The target is an archaeal rubrerythrin, or possibly one domain of it. Its binding site is a mostly helical surface where hydrophobic patches lie among charged and polar side chains.

Target sequence: MNIIEILEGAIESEINSKEKYLKLAKGATDPETRAALEQLARDEGNHAQILRDRLTAIRLMQDLGGV

Starting binder, an 80-residue minibinder: SEEEEKIRRKLEILADLAKLLPKIKSRIVDKKREILENSKDPSSKRIIIRLLDIREEEIQRFLRFLMKAYRELKERLEEQ

Co-folded model of the target and the binder:
């Protein structure tokens, strides 16, 4: 089991959802629906960043610990 | 042993993810609540709520996967 790959999969899931919401927003004709989808995309971006920060911390700890 | 220490480090990382992902799920639940409480026309928000329901379920499935991985790895440590 590769822990980094598991975390990278979670990050990819957030990015895929963000991209889906942005694509749907571009196709939305109602301005309120478009704005809501854009907010959902921003939320998923924030979730991805939270997970990326954790990934960075894990990689730094592995470099400093030598394994 | 060195192998046991590597397993313990992996368990710590899995435990941290198991704490972090529920926080993300909670943000999704809070967003759904906010939309439903502030909407005068809930049928216009049905697609948005459905998208959030799907996202919540995806995170929950990933959490179940993490918990299974945690249990299996912990069993390996106990067999050492």
């Amino acid at each position: 089991m590769n822990i980094i790959e598991i975390l990278e999969g979670a990050i990819e899931s957030e990015i895929n959802s963000k991209e889906k919401y942005l694509k749907l927003a571009k196709g939305a004709t109602d301005p309120e629906t478009r704005a809501a989808l854009e907010q959902l995309a921003r939320d998923e971006g924030n979730h991805a960043q939270i997970l990326r920060d954790r990934l960075t911390a894990i990689r730094l700890m592995q470099d400093l610990g030598g394994v | 042993s060195e192998e046991e220490e590597k397993i313990r480090r992996k368990l710590e990382i899995l435990a941290d993810l198991a704490k972090l992902l529920p926080k993300i799920k909670s943000r999704i639940v809070d967003k759904k609540r906010e939309i439903l409480e502030n909407s005068k026309d809930p049928s216009s928000k049905r697609i948005i709520i459905r998208l959030l329901d799907i996202r919540e379920e995806e995170i929950q499935r990933f959490l179940r996967f993490l918990m299974k991985a945690y249990r299996e790895l912990k069993e390996r440590l106990e067999e050492q």

Every structure and binding effect here is computed rather than measured. Each mutant is made from the best design so far, the template, and its swaps carry forward only if it improves on that design. Target residues are marked as such; all others belong to the binder.

Is I24L+I48V likely to make the binder stickier toward the target? Ile24, in helix 1, rests against target His47 and Leu51, and Ile48, in helix 2, against target Ala36 and Leu37.

Result: No, it is predicted to be far less sticky. No reliable bound arrangement emerges. Both swaps stay hydrophobic, so shape or size may matter at one or both positions.

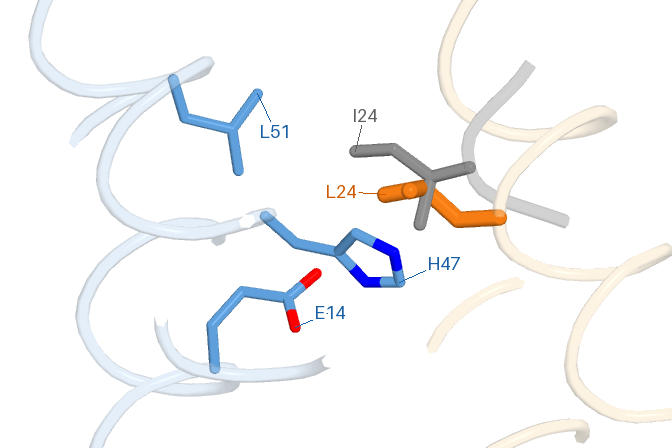
I24L beside target Glu14, His47 and Leu51, with the old side chain gray, the new one orange and target residues blue. Here and below, any dashes link polar atoms that lie close in one sampled model; only those that persist from model to model count as bonds in the text.

How would K10E+L20N change the binder's engagement with the target? In helix 1, Lys10 touches target Ile3 and Leu20 lies against target Arg54.

Result: It greatly weakens predicted engagement. The binder cannot be placed with confidence. The charge reversal, the replacement of leucine by an amide, or both could be responsible.

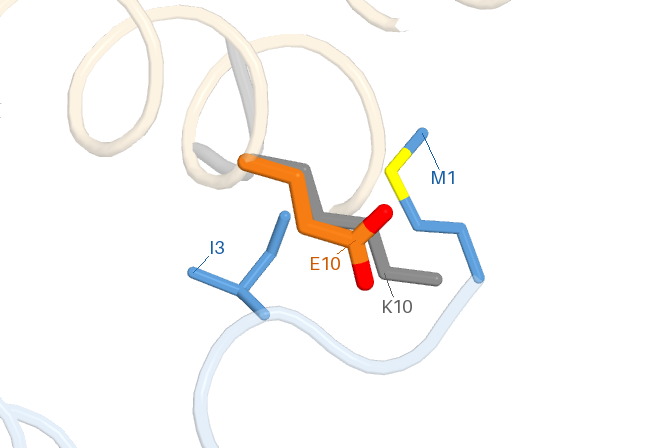
K10E overlaid on the template's pose, near target Met1 and Ile3.

Is L17V+E58N better, worse or the same as the template for binding? Leu17 in helix 1 meets target Leu7, while Glu58 in helix 2 only grazes target Ser17.

Result: Far worse, as modelled. The pose is uncertain. Valine may be too short to reach target Leu7, and both new residues generally suit helices less well.

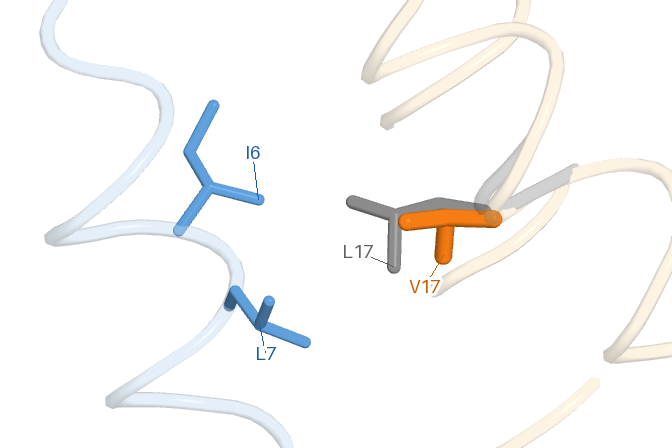
L17V overlaid on the template's pose, near target Ile6 and Leu7.

At your best estimate, does R55H+F62Y strengthen, weaken or preserve binding? In helix 2, Arg55 forms salt bridges with target Glu14 and Glu44 and a hydrogen bond to target Ser13. Phe62 covers target Ala10.

Result: It weakens binding, by the computed estimate. His55 hydrogen-bonds to target Glu14, but the salt bridges vanish. Tyr62 additionally reaches target Met1, Ile6 and Gly9, so the lost charge pairing may outweigh the wider packing.

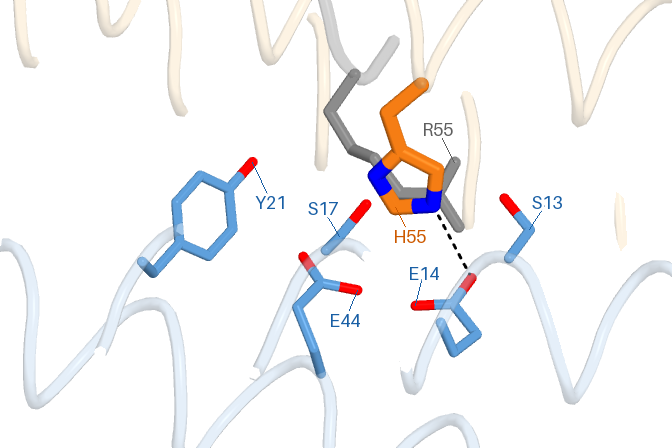
R55H among target Ser13, Glu14, Ser17, Tyr21 and Glu44.

Would K31R+R55H hurt the binder's grip? Lys31 in helix 1 forms a salt bridge with target Asp43, as Arg55 does with target Glu14 and Glu44.

Result: Yes, binding is predicted to weaken. There is no dependable pose to inspect. K31R keeps its charge whereas histidine is mostly neutral, making R55H the likelier cause, though this pair cannot prove it.

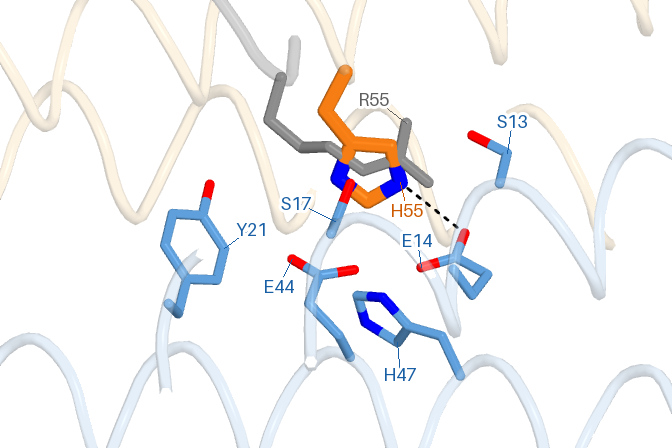
R55H with target Ser13, Glu14, Ser17, Tyr21, Glu44 and His47.

Is L51M+E58D likely to make the binder stickier? In helix 2, Leu51 nestles against target Tyr21 and Leu24, and Glu58 brushes target Ser17.

Result: No, it is expected to be much less sticky. Its placement is unresolved. Flexible methionine may fit the hydrophobic patch poorly, or aspartate may destabilize the helix.

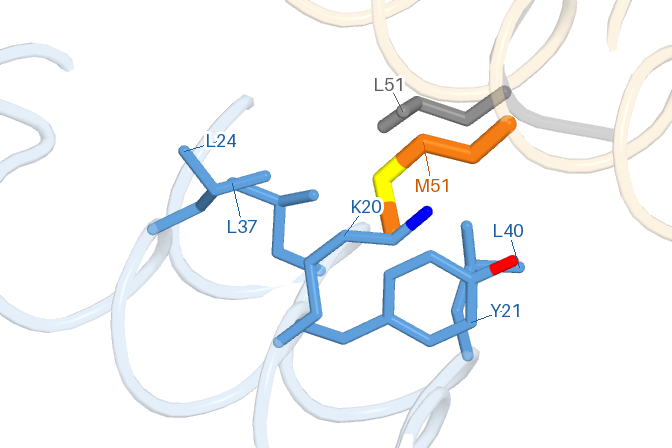
L51M overlaid on the template's pose, near target Lys20, Tyr21, Leu24, Leu37 and Leu40.

How would D16L+R27I change engagement? In helix 1, Asp16 makes a salt bridge with target Arg54, and Arg27 skims target His47 and Ile50.

Result: It weakens modelled engagement. No convincing complex forms. Both swaps trade charge for hydrocarbon, and leucine cannot keep the salt bridge, which may account for part of the loss.

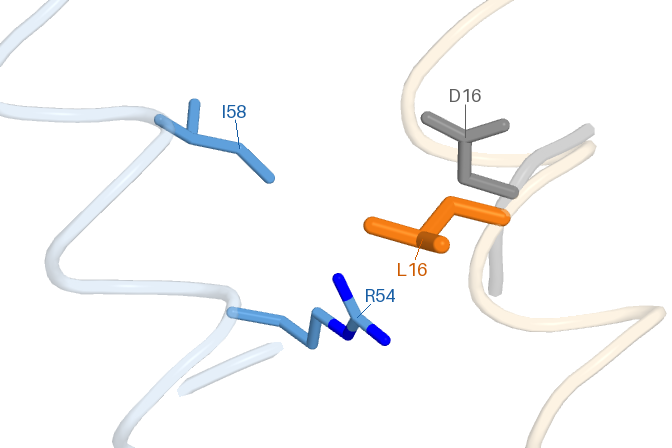
D16L beside target Arg54 and Ile58.

Is I24Q+R55Q better, worse or the same for binding? Ile24 contacts target His47 and Leu51, and Arg55 bridges target Glu14 and Glu44.

Result: Far worse, as predicted. No trustworthy pose is found. Glutamine is polar but uncharged, so it probably replaces neither the hydrophobic contact nor the charge pairing.

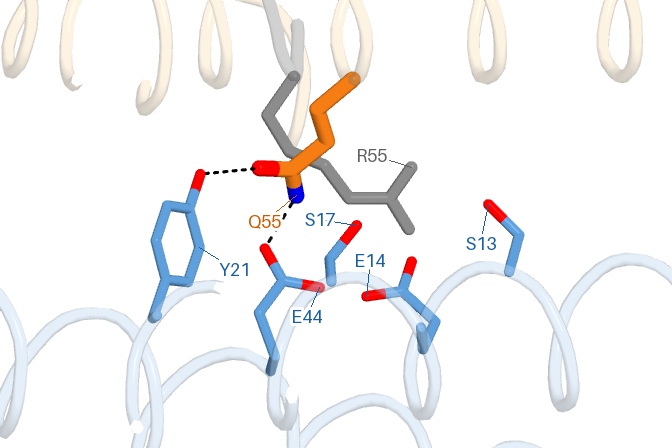
R55Q among target Ser13, Glu14, Ser17, Tyr21 and Glu44.

Would you estimate that K23F strengthens, weakens or preserves binding? Lys23, in helix 1, has no consistent contact with the target.

Result: It roughly preserves predicted binding. Phe23 just reaches target Ile50, probably too lightly to matter. The starting design remains the template.

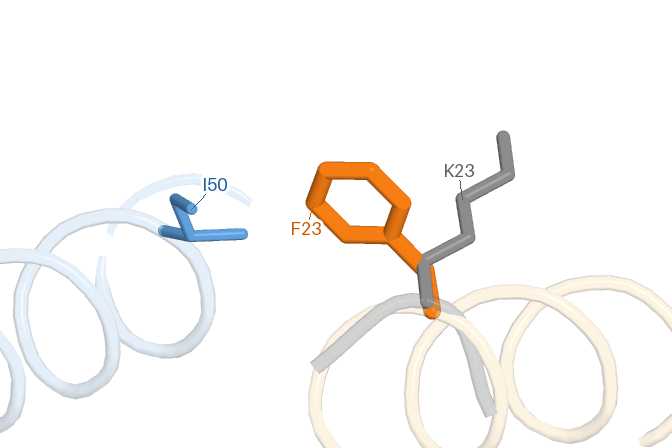
K23F beside target Ile50.

Would D16Y+S39F hurt the binder's grip? Asp16 pairs with target Arg54, while Ser39, in the loop between the helices, makes no lasting target contact.

Result: No, it improves the predicted grip, and this mutant becomes the template. Tyr16 lies against target Arg54 without the salt bridge, and Phe39 settles on target Glu32 and Thr33. Arg55 gains a hydrogen bond to target Ser17, although Leu20 leaves target Arg54 and Ile24 leaves target Leu51. The aromatic rings plausibly bury more surface, but neither can take sole credit.

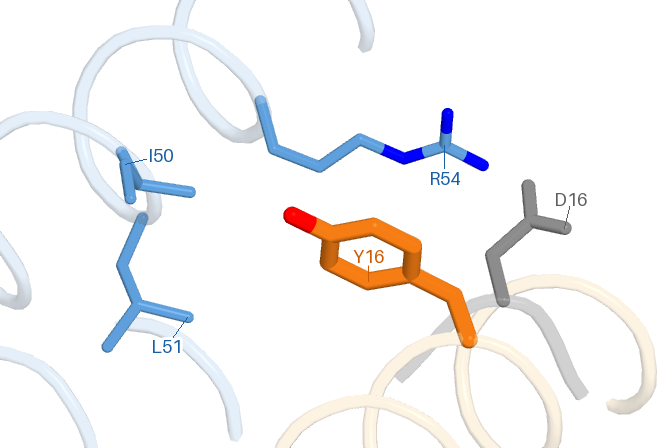
D16Y beside target Ile50, Leu51 and Arg54.

Is R55H+F65L likely to make the binder stickier? Arg55 now holds target Ser13, Glu14, Ser17 and Glu44. Phe65, in helix 2, sits on target Ile6.

Result: No, it is modelled as less sticky. His55 hydrogen-bonds to both target glutamates without salt bridges, while Leu65 touches target Met1 and Ile6. The missing charge is the likelier culprit.

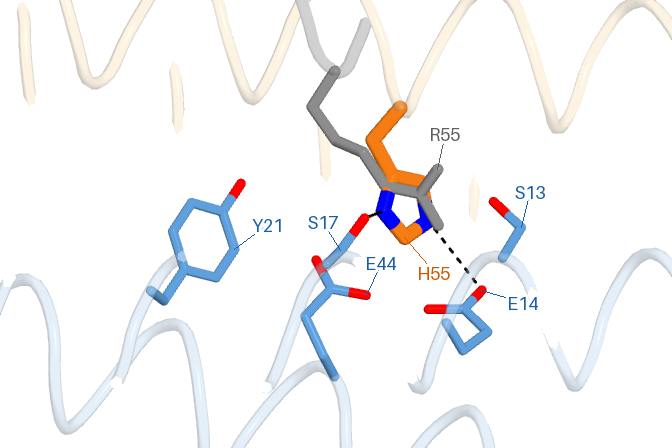
R55H near target Ser13, Glu14, Ser17, Tyr21 and Glu44.

How would L20T+K23F change engagement? In this template, Leu20 lies against target Ile50 and Leu51, and Lys23 has no regular partner.

Result: It strengthens computed engagement, and both swaps carry forward. Thr20 hydrogen-bonds to target Arg54, and Phe23 rests on target Ile50. Contacts with target Ile58, Leu51 and Asp43 are gained elsewhere, while some near the target's N-terminus are lost. Since K23F alone changed little earlier, threonine may supply the gain or help the ring settle.

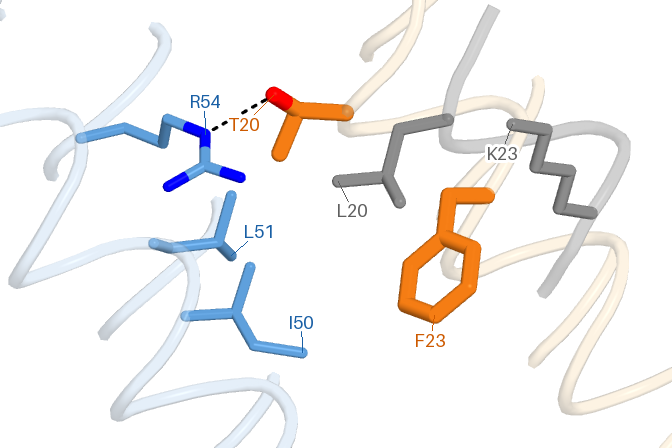
L20T+K23F beside target Ile50, Leu51 and Arg54.

Is I13S+K31Y better, worse or the same for binding? Ile13, in helix 1, touches target Ile3, Ile58 and Met61. Lys31 lies along target Leu40 and pairs with target Asp43.

Result: Far worse, by prediction. The bound arrangement is unclear. Serine probably leaves a hydrophobic patch uncovered, and tyrosine cannot form the salt bridge.

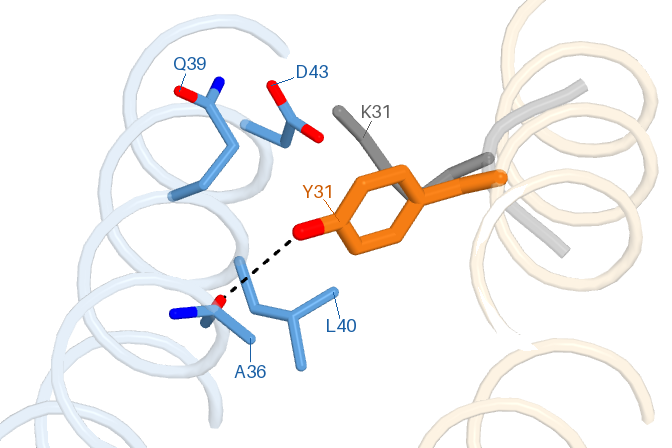
K31Y near target Ala36, Gln39, Leu40 and Asp43.

Do you expect R9T+R27N to strengthen, weaken or preserve binding? Arg9, in helix 1, reaches target Gly65, and Arg27 grazes target His47.

Result: It weakens binding, by the computed estimate. Thr9 loses its contact, and Asn27 still only brushes target His47. Shorter reach or a less stable helix could explain this.

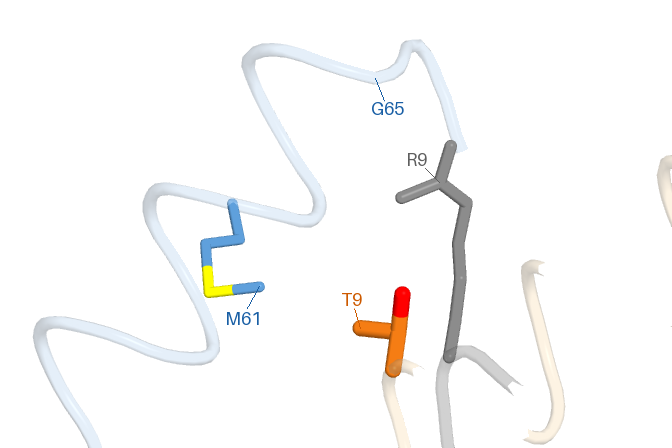
R9T near target Met61 and Gly65.

Would F65L alone hurt the binder's grip? Phe65 rests on target Ile6.

Result: No, the modelled grip improves, and Leu65 joins the template. It touches the same target residue, so the contacts do not explain the gain; the smaller side chain may simply fit better.

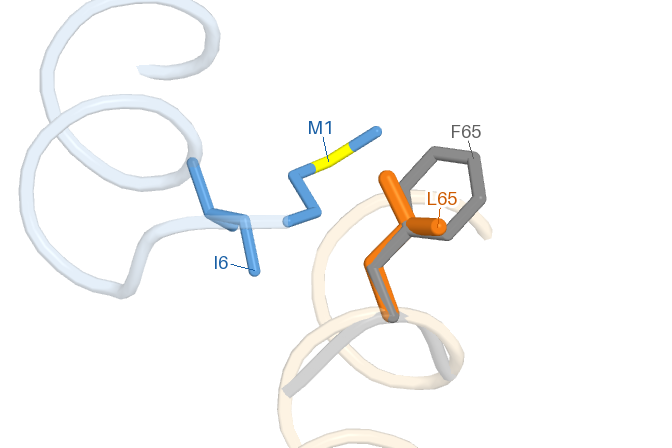
F65L beside target Met1 and Ile6.

Is R27V+S44I likely to make the binder stickier? Arg27 skims target His47, and Ser44, in helix 2, hydrogen-bonds to target Thr33.

Result: No, it is predicted to be less sticky. Val27 keeps the faint contact, and Ile44 meets target Thr33 without a hydrogen bond. That lost bond, or valine's poorer fit to a helix, may be the cost.

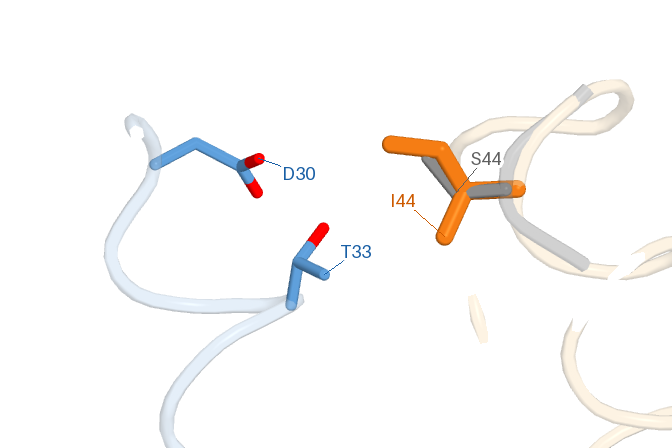
S44I near target Asp30 and Thr33.

How would R55H alone change engagement? Arg55 hydrogen-bonds to target Ser13 and Ser17 and forms salt bridges with target Glu14 and Glu44.

Result: It sharply weakens predicted engagement. His55 hydrogen-bonds to the target glutamates but loses the salt bridges and both target serines. With the swap isolated, arginine's charge and reach look central to this site.

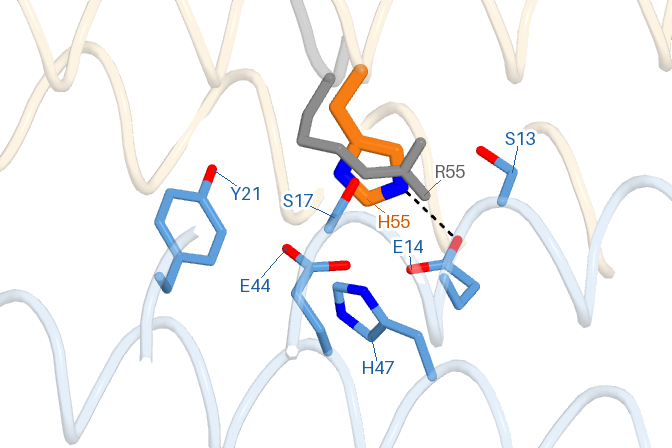
R55H among target Ser13, Glu14, Ser17, Tyr21, Glu44 and His47.

Is R27V+R55H better, worse or the same for binding? Arg27 lightly touches target His47, while Arg55 ties together the same target serines and glutamates.

Result: Far worse, as computed. Val27 sits against target His47, and Lys31 gains a salt bridge to target Glu44. His55 again only hydrogen-bonds to the target glutamates, and the new contacts apparently cannot compensate.

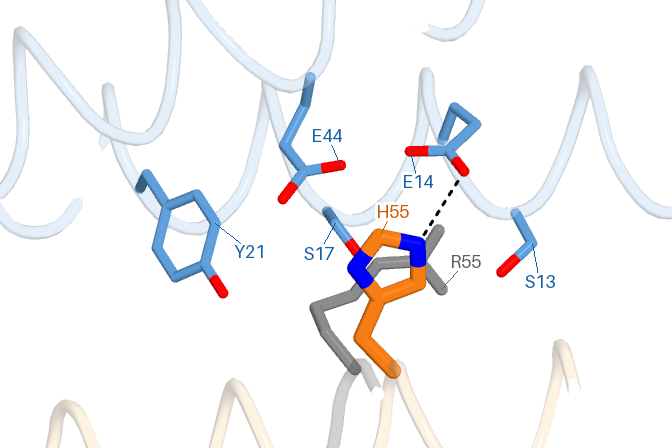
R55H beside target Ser13, Glu14, Ser17, Tyr21 and Glu44.

At your best estimate, does E5R+R27V strengthen, weaken or preserve binding? Glu5, in helix 1, has no consistent target partner, and Arg27 brushes target His47.

Result: It weakens predicted binding. Arg5 finds no partner either, and Val27 rests on target His47, so the contacts offer no explanation. Altered electrostatics or helix stability may be involved.

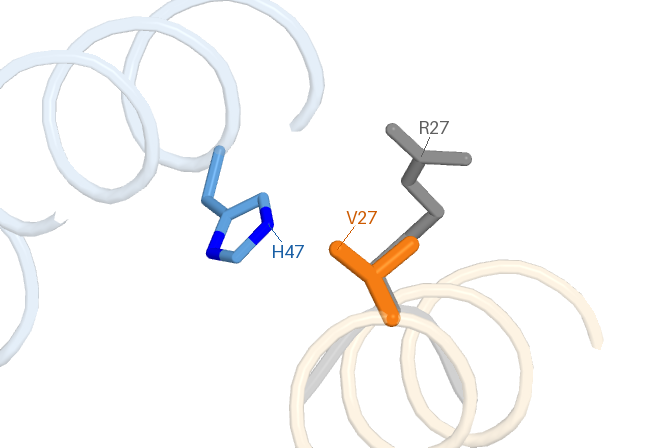
R27V beside target His47.

The best design overall carries D16Y+L20T+K23F+S39F+F65L. It is predicted to bind far better than the start, with a confidently modelled interface.

Final sequence: SEEEEKIRRKLEILAYLAKTLPFIKSRIVDKKREILENFKDPSSKRIIIRLLDIREEEIQRFLRLLMKAYRELKERLEEQ

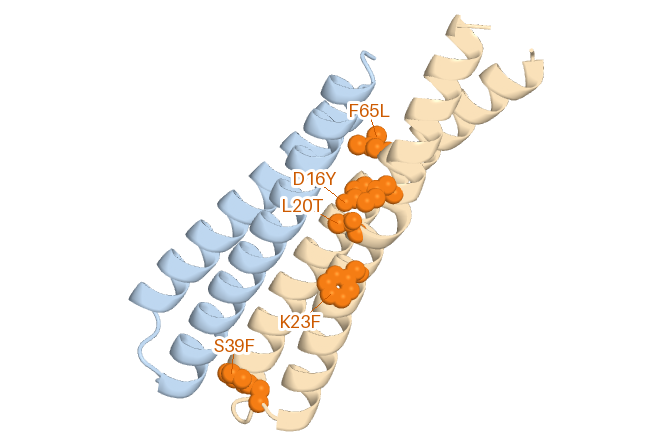
The final complex, with the target pale blue, the binder pale orange and side chains that differ from the start as orange spheres.

What does this target want from a binder? Most clearly, the predictions favor arginine at position 55, long and positively charged, spanning target Glu14 and Glu44 and bonding to target Ser13 and Ser17. Further polar links join Lys31 to target Asp43, Thr20 to target Arg54 and Ser44 to target Thr33.

Around these, the predictions favor well-fitted hydrophobic side chains: Ile13, Leu17 and Ile24 in helix 1, and Leu51, Phe62 and Leu65 in helix 2, where leucine outdoes phenylalanine against target Ile6. Aromatic rings at 16, 23 and 39 cover target Arg54, Ile50 and the Glu32–Thr33 patch, respectively, though each arrived with a second swap.

The predictions argue against replacing Arg55, especially with histidine. Less certainly, because those swaps came in pairs, they discourage reshaping the aliphatic contacts or making them polar at 13 and 24, and replacing Lys31 or Arg27. Every mutant lacking Arg27 fares worse in the model, however faint its contact.